# Fitting a Minibinder to Phosphoenolpyruvate Guanylyltransferase

A tyrosine on a surface loop marked the site chosen on phosphoenolpyruvate guanylyltransferase, an enzyme from Actinomycetota. Around its ring lay prolines, leucines and a tryptophan, forming a largely nonpolar patch with charged residues nearby.

Target sequence: MVLSGSAGDDTIVLVPIRSFDDAKSRLAESLDQQRRRVLMRQMAETVVAAAHDLPVWVVTDDDEVVLWAQGMHVPAQRVRVSGLNAAITAAEAAAERAGAARILIAHADLPYASDLRVVTGRGVVIAPDRYRDGTNVMSLPTGTGFRFAYGPGSFEKHHAEATRLGLDFSEIDDPSLAWDVDSPADLPPHLARSTHDASRHDSDTAQRSTSHSAATTSNVP

Starting minibinder, 93 residues: SIEEDFKELQEEALEDFMNNDDNFELIVKHIEKIIKYAEKLPEKEFKEFVKEFKKDLEELKKSGKSPEEKKEDAQLLFMLIFLGLKDILKKLQ

A model of the two together, with the target as the first chain:
């Protein structure tokens, strides 16, 4: 007995959180594990709060994240698939079955997020990261067969996918949504060549480069 | 209100960070601004919270780190301070 005929009112916010221990290479270089976990939770709580009156589902397969979401009275959609794109695809299907006409996907590492509702409208609406490379927040209609391409270059890939499906596309320029924690490790190629040129890492990146002795700084409590 | 003041401080900093600045000194300016604001608030929790970050900021200023490392650490420091102050405000409400 879903009575909503109002397309804009049927949005579910999806916040994917793989783990509070996931490698944030910038944070791992500067903070010990306990502080990283606290900061990750604070950012996730900031993003959830930025949904305001929109319903939020946390998308995860991690027991600790599920318990955290339960404590916040936010439903957790447990997805047992590997990889962010597959997890979002599964969560979209669940949201559509629950009657959502749109989803709004927000990364959990947006420390300054204040209002996700600015990323609404017709078709695909994106607030990219500050480099216009990644997709920090995206909303779109459910049920279109949209192929999610989160990862490097996702902003342009998602634009191209909207075009392929004949969906409207718009961009939101909001500084509070543009700033995310883990972008510097994935800078555009011309900026990503740093002091690591001599030890080339493959872009197959199951392994995060971390040096505890090199990343420990006394300027972060 | 305190909440609106934090929002204004954040917006000013983010605008500077994105449009005018990739250097350490401007980020430090914003760190000092939010610390000074927090110290003027009547609730002691704000002042007590920022006290440790004042020491961390001075250590960062004196460090022999590269300009890029200093910039990155200052951005992290601002983030930690901002999120912590918002958390304190939420708990006091």
């Amino acid at each position: 007995m879903v009575l909503s005929g109002s397309a804009g009112d049927d949005t579910i916010v999806l916040v994917p959180i793989r783990s509070f221990d996931d490698a944030k290479s910038r944070l791992a270089e500067s903070l010990d594990q306990q502080r990283r976990r606290v900061l990750m939770r604070q950012m996730a709580e900031t993003v959830v709060a930025a949904a305001h009156d929109l319903p939020v589902w946390v998308v995860t397969d991690d027991d600790e994240v599920v318990l955290w979401a339960q404590g916040m009275h936010v439903p957790a959609q447990r997805v047992r698939v590997s990889g962010l794109n597959a997890a979002i695809t599964a969560a979209e299907a669940a949201a559509e079955r629950a009657g959502a006409a749109r989803i709004l996907i927000a990364h959990a590492d947006l420390p300054y997020a204040s209002d996700l509702r600015v990323v609404t409208g017709r078709g695909v609406v994106i607030a990219p990261d500050r480099y216009r490379d990644g997709t920090n927040v995206m909303s779109l209609p459910t049920g279109t067969g949209f192929r999610f391409a989160y990862g490097p270059g996702s902003f342009e890939k998602h634009h191209a996918e909207a075009t392929r499906l004949g969906l409207d596309f718009s961009e939101i320029d909001d500084p509070s949504l543009a700033w995310d924690v883990d972008s510097p490790a994935d800078l555009p190629p011309h900026l990503a060549r740093s002091t690591h040129d001599a030890s080339r890492h493959d872009s197959d990146t199951a392994q995060r480069s971390t040096s505890h002795s090199a990343a420990t700084t006394s300027n972060v409590p | 209100s305190i909440e609106e003041d934090f929002k204004e401080l954040q917006e000013e900093a983010l605008e500077d960070f994105m449009n005018n600045d990739d250097n350490f000194e401007l980020i430090v300016k914003h760190i000092e601004k939010i610390i000074k604001y927090a110290e003027k608030l009547p609730e002691k929790e704000f002042k007590e919270f920022v006290k440790e970050f004042k020491k961390d900021l001075e250590e960062l200023k004196k460090s022999g780190k590269s300009p890029e490392e200093k910039k990155e650490d200052a951005q992290l420091l601002f983030m930690l301070i901002f999120l912590g102050l918002k958390d304190i405000l939420k708990k006091l409400q």

The binder met this patch with helices 1 and 4. From helix 1, Gln10 hydrogen-bonded to the backbone of target Tyr112, while Leu14, Phe17 and Met18 together covered target Tyr112, Pro175, Ser176 and Trp179. From helix 4, Phe78, Met79 and Phe82 also touched the tyrosine, and Leu76, Leu80 and Leu83 extended the interface over target Leu31, Leu39 and Pro111.

Every structure and every effect on binding described here came from computation, not from experiment. All mutations were in the binder, and each mutant was built from the running best and compared with it.

## Helix 1 and the tyrosine loop

The first mutant combined Gln10 to Glu with Leu14 to Ile, and was predicted to be strongly deleterious. Leu14 had nestled among target Tyr112, Pro175, Ser176 and Trp179, but the mutant could not be placed reliably on the target. A glutamate side chain cannot donate a hydrogen bond as glutamine can, and isoleucine branches closer to the backbone than leucine, so either change might have spoiled the fit.

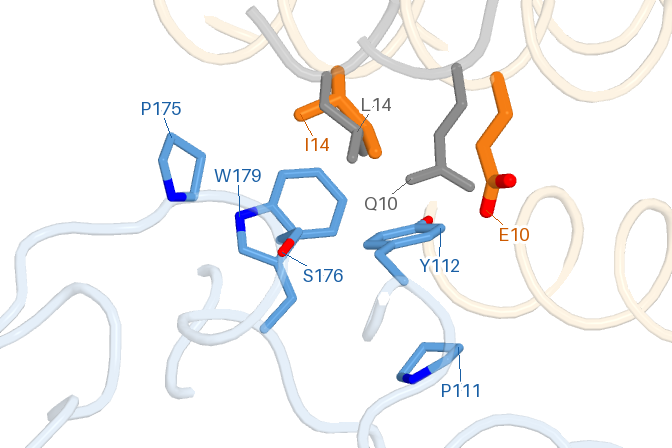
Gln10 to Glu and Leu14 to Ile near target Tyr112, Pro175 and Trp179, with old side chains in gray, new ones in orange and target residues in blue. The close-ups each come from a single predicted structure, whose polar contacts are dashed; the discussion ignores those that don't recur across predictions.

With Leu14 to Tyr and, on helix 4, Phe78 to Leu, computed binding went down sharply. Both original residues had rested against target Tyr112, and no dependable binding mode remained. Crowding at position 14 or the loss of a ring at position 78 could have been responsible.

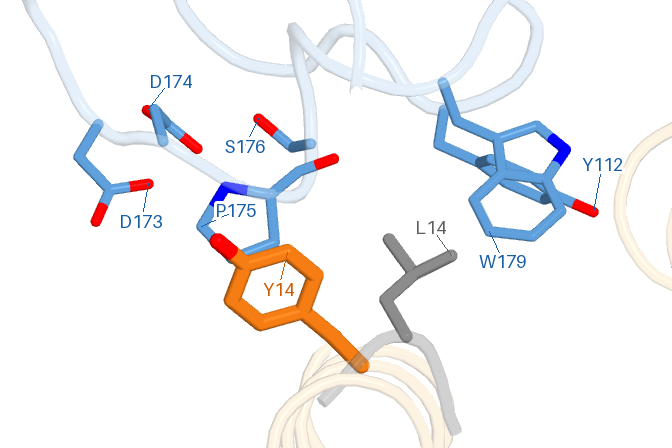
Leu14 to Tyr, superimposed on the earlier pose, near target Tyr112, Pro175 and Trp179.

Asn19 to Lys, farther along helix 1, was predicted to be neutral. The binder shifted, but neither side chain made lasting contact with the target, which probably explained why the added charge mattered so little. The mutation was not kept.

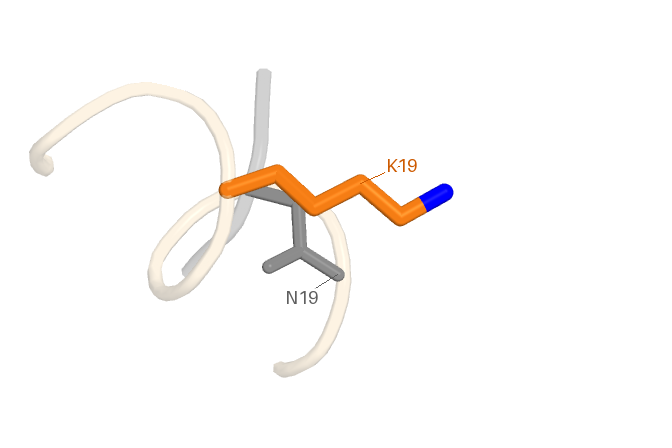
Asn19 to Lys, with no target residue close enough to be drawn.

Pairing Gln10 to Leu with Leu14 to Trp was expected to hurt binding severely, and no convincing complex emerged. Leucine had no polar group to replace the glutamine's bond to target Tyr112, and tryptophan may have been too large for the space Leu14 had filled. The starting design remained the running best.

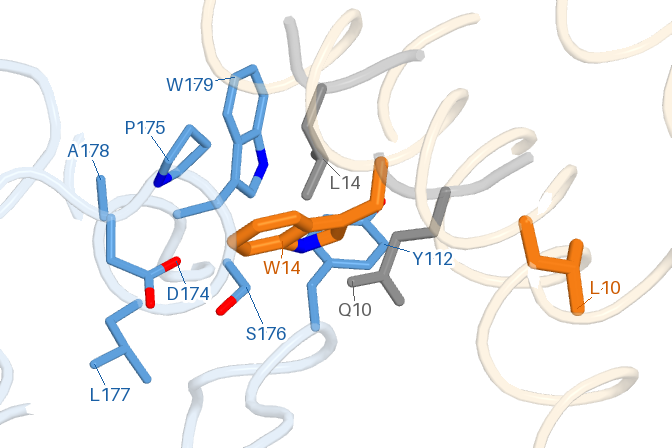
Gln10 to Leu and Leu14 to Trp, superimposed on the earlier pose, near target Tyr112, Pro175 and Trp179.

## The contact face of helix 4

Phe82 to Ile was predicted to boost binding and became the running best. Isoleucine still touched target Tyr112, but the binder moved. Binder Leu83 reached target Met43, Lys86 hydrogen-bonded to the backbone of target Pro111, and Lys90 formed a salt bridge with target Glu45. In exchange, binder Glu72, Gln75 and Met79 lost their respective contacts with target Arg26, Trp179 and Val181. The smaller side chain apparently let the far end of helix 4 settle against the target.

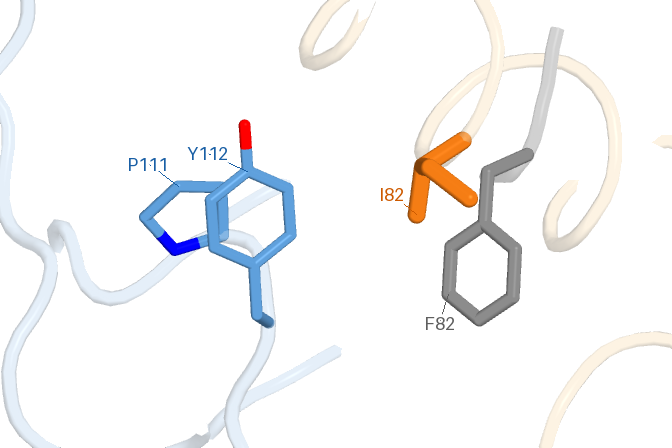
Phe82 to Ile beside target Pro111 and Tyr112.

Leu80 to Ile together with Asp87 to Gln was predicted to be beneficial, and both were carried forward. Position 80 stayed against target Leu39 while losing target Thr217. Asp87 had held its negative charge close to target Glu45, whereas glutamine hydrogen-bonded to that glutamate and lay against target Gln42. Turning a repulsion into a hydrogen bond was a plausible source of the gain, although the two mutations were not tested apart.

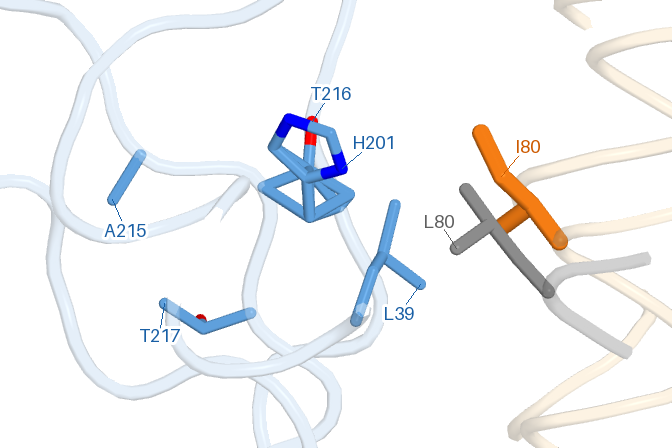
Leu80 to Ile near target Leu39, His201 and Thr217.

Leu83 to Phe sent computed binding steeply down. The leucine had fitted among target Gln42, Met43 and Pro111. In the mutant the binder adopted a different pose, with the phenylalanine on another surface around target Ile12, Pro55 and Trp57. This suggested that the original niche had no room for a rigid aromatic ring.

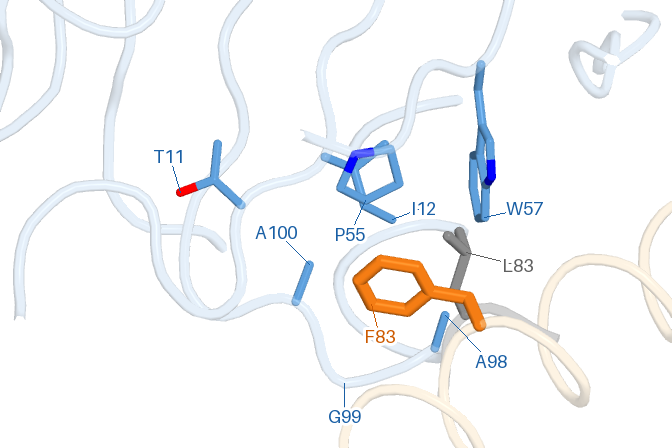
Leu83 to Phe, with the old binder superimposed on the new pose, near target Ile12, Pro55 and Trp57.

## Helix 1 and the flanks of the interface

Gln10 to Arg, made with Asp73 to Glu on helix 4, was predicted to diminish binding. Arginine still lay against target Tyr112 but lacked the hydrogen bond to its backbone, and neither acid at position 73 engaged the target consistently. As the binder shifted, Met18 left target Trp179 and Lys86 lost its bond to target Pro111. The missing hydrogen bonds may have contributed to the decline.

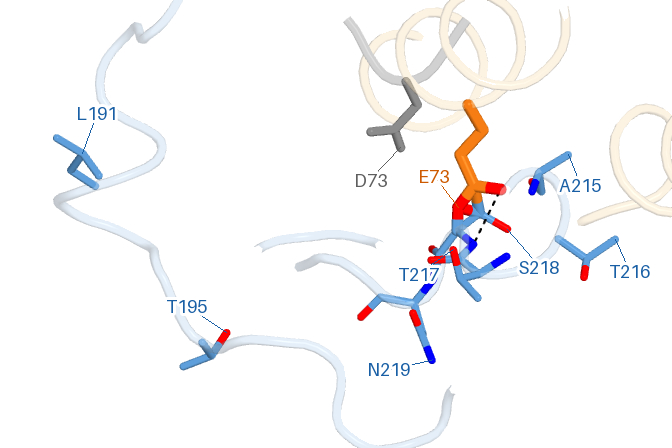
Asp73 to Glu, with target Leu191, Thr195 and Ala215 through Asn219.

The mutant carrying Leu14 to Arg and, on helix 3, Glu52 to Lys was predicted to be highly deleterious. It had no well-defined position on the target. Glu52 had made no regular contact, so the likelier cause was the charged arginine in the mostly nonpolar surroundings of Leu14, though the charge reversal could not be excluded.

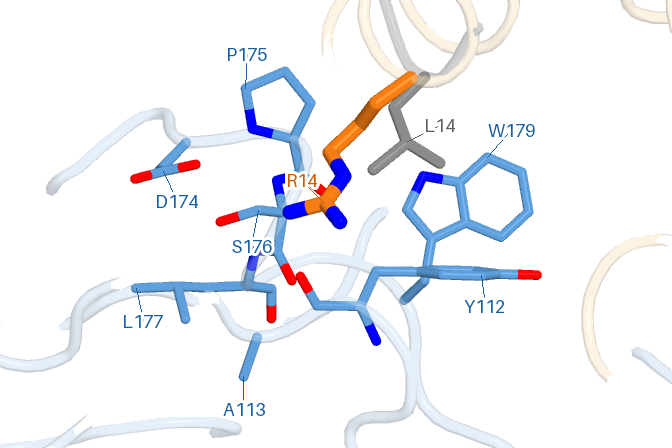
Leu14 to Arg, superimposed on the earlier pose, near target Tyr112, Pro175 and Trp179.

Phe53 to His, also on helix 3, was expected to hurt binding. Neither residue touched the target consistently, so direct contacts did not explain the result. The binder did shift, parting Leu83 from target Met43 and Lys86 from target Pro111. The smaller, more polar ring may have disturbed the binder's own packing.

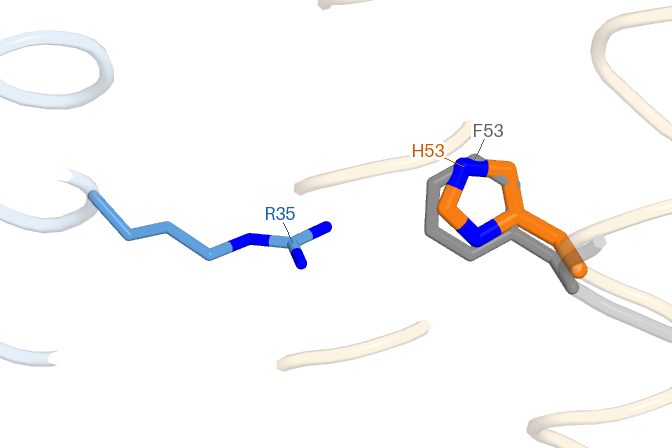
Phe53 to His, with the old binder superimposed on the new pose, near target Arg35.

When Leu14 to Phe was joined by Lys91 to Glu near the end of helix 4, computed binding fell a long way. Phenylalanine kept contact with target Tyr112, Pro175 and Trp179 but not Ser176, and position 91 stayed out of the interface. Binder Met18 lost target Pro175, and Lys86 again lost its hydrogen bond. Nonpolar character alone seemed insufficient at position 14, although the second mutation left this uncertain.

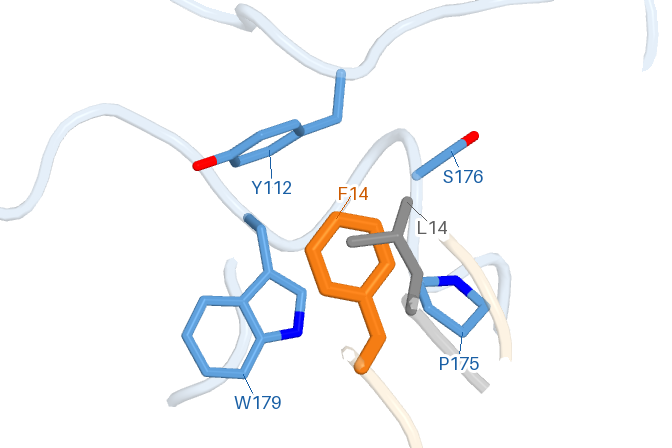
Leu14 to Phe among target Tyr112, Pro175, Ser176 and Trp179.

Met18 to Asp with Lys86 to His was predicted to diminish binding greatly, and the complex could not be modelled with confidence. Methionine had covered target Pro175 and Trp179, nonpolar rings that offer little to a short, charged aspartate. Histidine may also have been too short to reach the backbone of target Pro111 as lysine had.

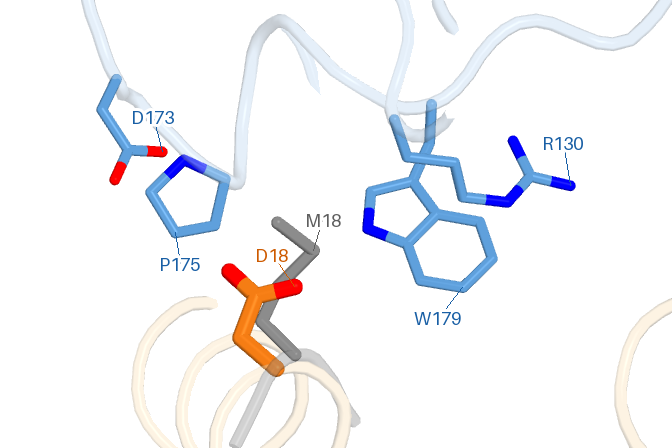
Met18 to Asp, superimposed on the earlier pose, near target Asp173, Pro175 and Trp179.

Glu52 to Tyr and Phe53 to Tyr, neighbors on helix 3, left computed binding about the same and were not retained. Tyr52 found no lasting partner, while Tyr53 touched and hydrogen-bonded to target Asn219. A bond so near the end of the target chain, where flexibility is common, may have been worth little.

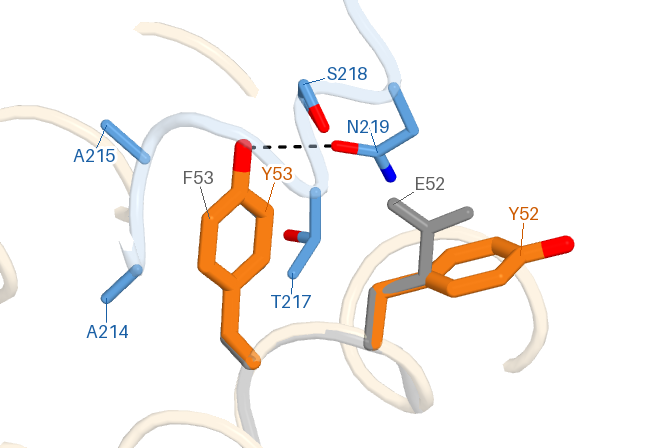
Glu52 to Tyr and Phe53 to Tyr, with the old binder superimposed on the new pose, near target Thr217, Ser218 and Asn219.

## The surfaces around target Pro175 and Leu39

Met18 to Phe, with Asp21 to Pro in the loop after helix 1, was expected to help binding, and this mutant became the running best. Where methionine had touched target Pro175 and Trp179, phenylalanine met Tyr112, Pro175 and Ser176. Proline took up contact with target Trp179, which Asp21 had not engaged, and proline rings often stack well on aromatic ones. Binder Phe17 also gained target Tyr112, while Gln10 left that residue entirely and Leu14 left target Pro175. Together, the mutations seemed to move the grip toward the end of helix 1.

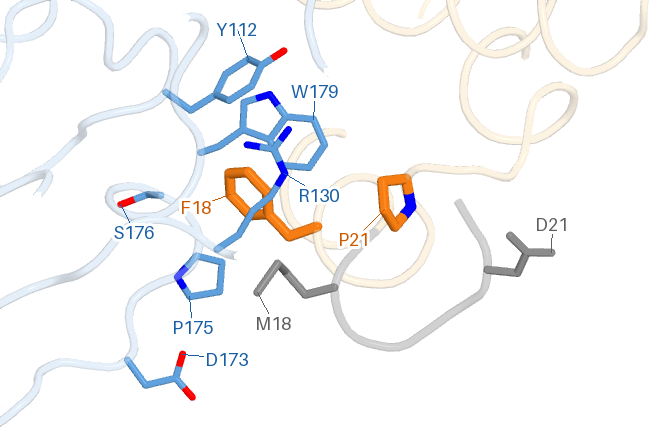
Met18 to Phe and Asp21 to Pro near target Tyr112, Pro175, Ser176 and Trp179.

Phe18 to Thr with Met79 to Arg was predicted to be severely deleterious, leaving no trustworthy placement of the binder. Met79, on helix 4, had sat among target Leu39, Pro111, Tyr112 and Val181. Burying a charge there was probably costly, and threonine could hardly have covered the same surface as the phenylalanine ring.

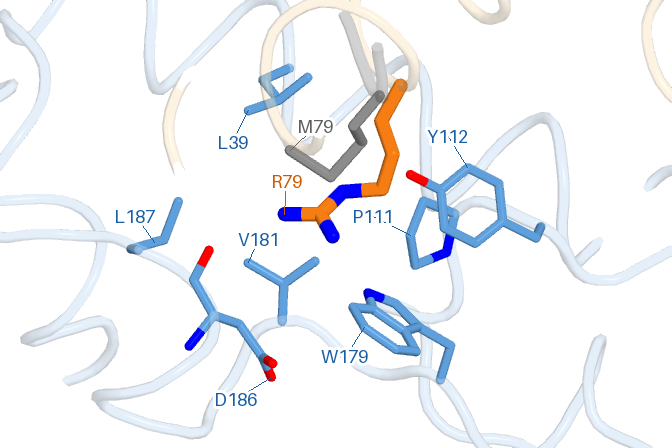
Met79 to Arg, superimposed on the earlier pose, among target Leu39, Pro111, Tyr112 and Val181.

With Glu69 to Leu and Ile80 to Glu, both on helix 4, computed binding went up, and the pair entered the running best. Position 69 had no persistent target contact before or after. Glu80 preserved the isoleucine's contact with target Leu39 and added a salt bridge to target Arg35. Glutamate plausibly suited this border because its methylene groups could pack while its tip paired with the charge, but an indirect contribution from Leu69 remained possible.

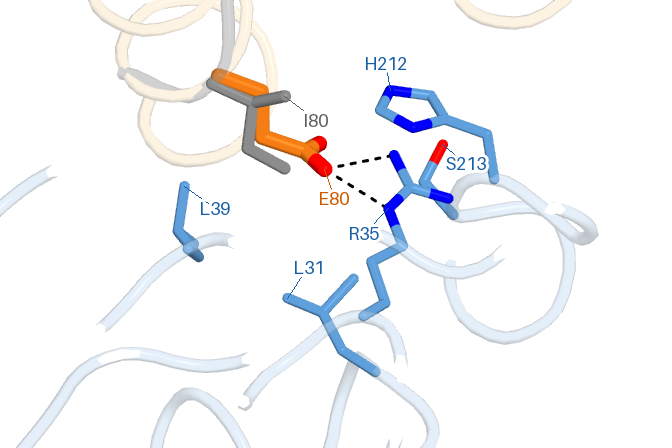
Ile80 to Glu, with the old binder superimposed on the new pose, near target Leu31, Arg35 and Leu39.

Phe18 to Tyr with Ile82 to Lys was expected to hurt binding badly. Both original side chains had bordered target Tyr112, and the mutant gave no reliable arrangement with the target. The added hydroxyl, the added charge or both may have been unwelcome against this largely nonpolar surface.

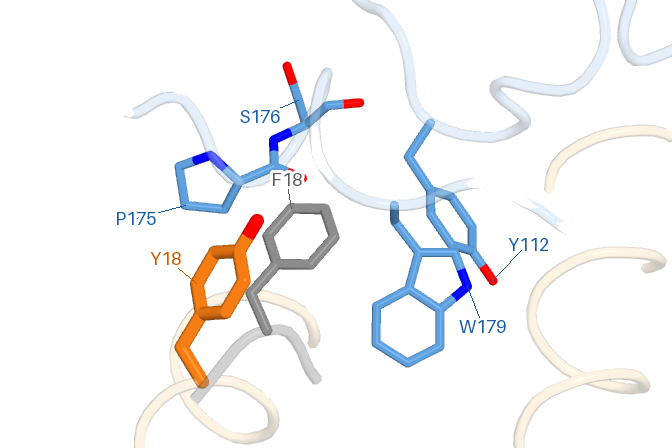
Phe18 to Tyr, superimposed on the earlier pose, near target Tyr112, Pro175, Ser176 and Trp179.

## The interface as a whole

The best design overall carried Met18 to Phe, Asp21 to Pro, Glu69 to Leu, Leu80 to Glu (by way of Ile), Phe82 to Ile and Asp87 to Gln. Its predicted binding was far better than that of the starting design, and its interface was modelled with confidence.

Final sequence: SIEEDFKELQEEALEDFFNNPDNFELIVKHIEKIIKYAEKLPEKEFKEFVKEFKKDLEELKKSGKSPELKKEDAQLLFMEIILGLKQILKKLQ

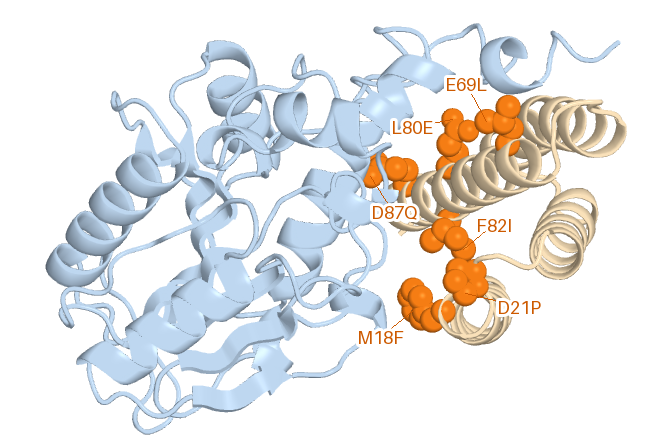
The final complex, with the target in pale blue, the binder in pale orange and side chains that differ from the start as orange spheres.

The predictions favored a binder that surrounded target Tyr112 with nonpolar side chains: Leu14, Phe17 and Phe18 from helix 1, and Phe78, Met79 and Ile82 from helix 4. Binder Pro21 on target Trp179, Leu76 on target Leu31, and Leu83 against target Met43 and Pro111 widened this core. Shape mattered too, since single mutations favored aliphatic side chains over phenylalanine at positions 82 and 83.

Polar residues were favored at the rim, where they had partners. Binder Asp56 and Glu80 paired with target Arg35, and an uncharged Gln87 hydrogen-bonded to target Glu45. The predictions argued against an acid facing that glutamate and against charged or more polar residues at core positions 18, 79 and 82. They also argued against replacing Leu14, as every mutant that did so had much lower computed binding. These cautions came from paired mutations, so they were less certain than the preferences for isoleucine over phenylalanine at position 82 and leucine over phenylalanine at position 83.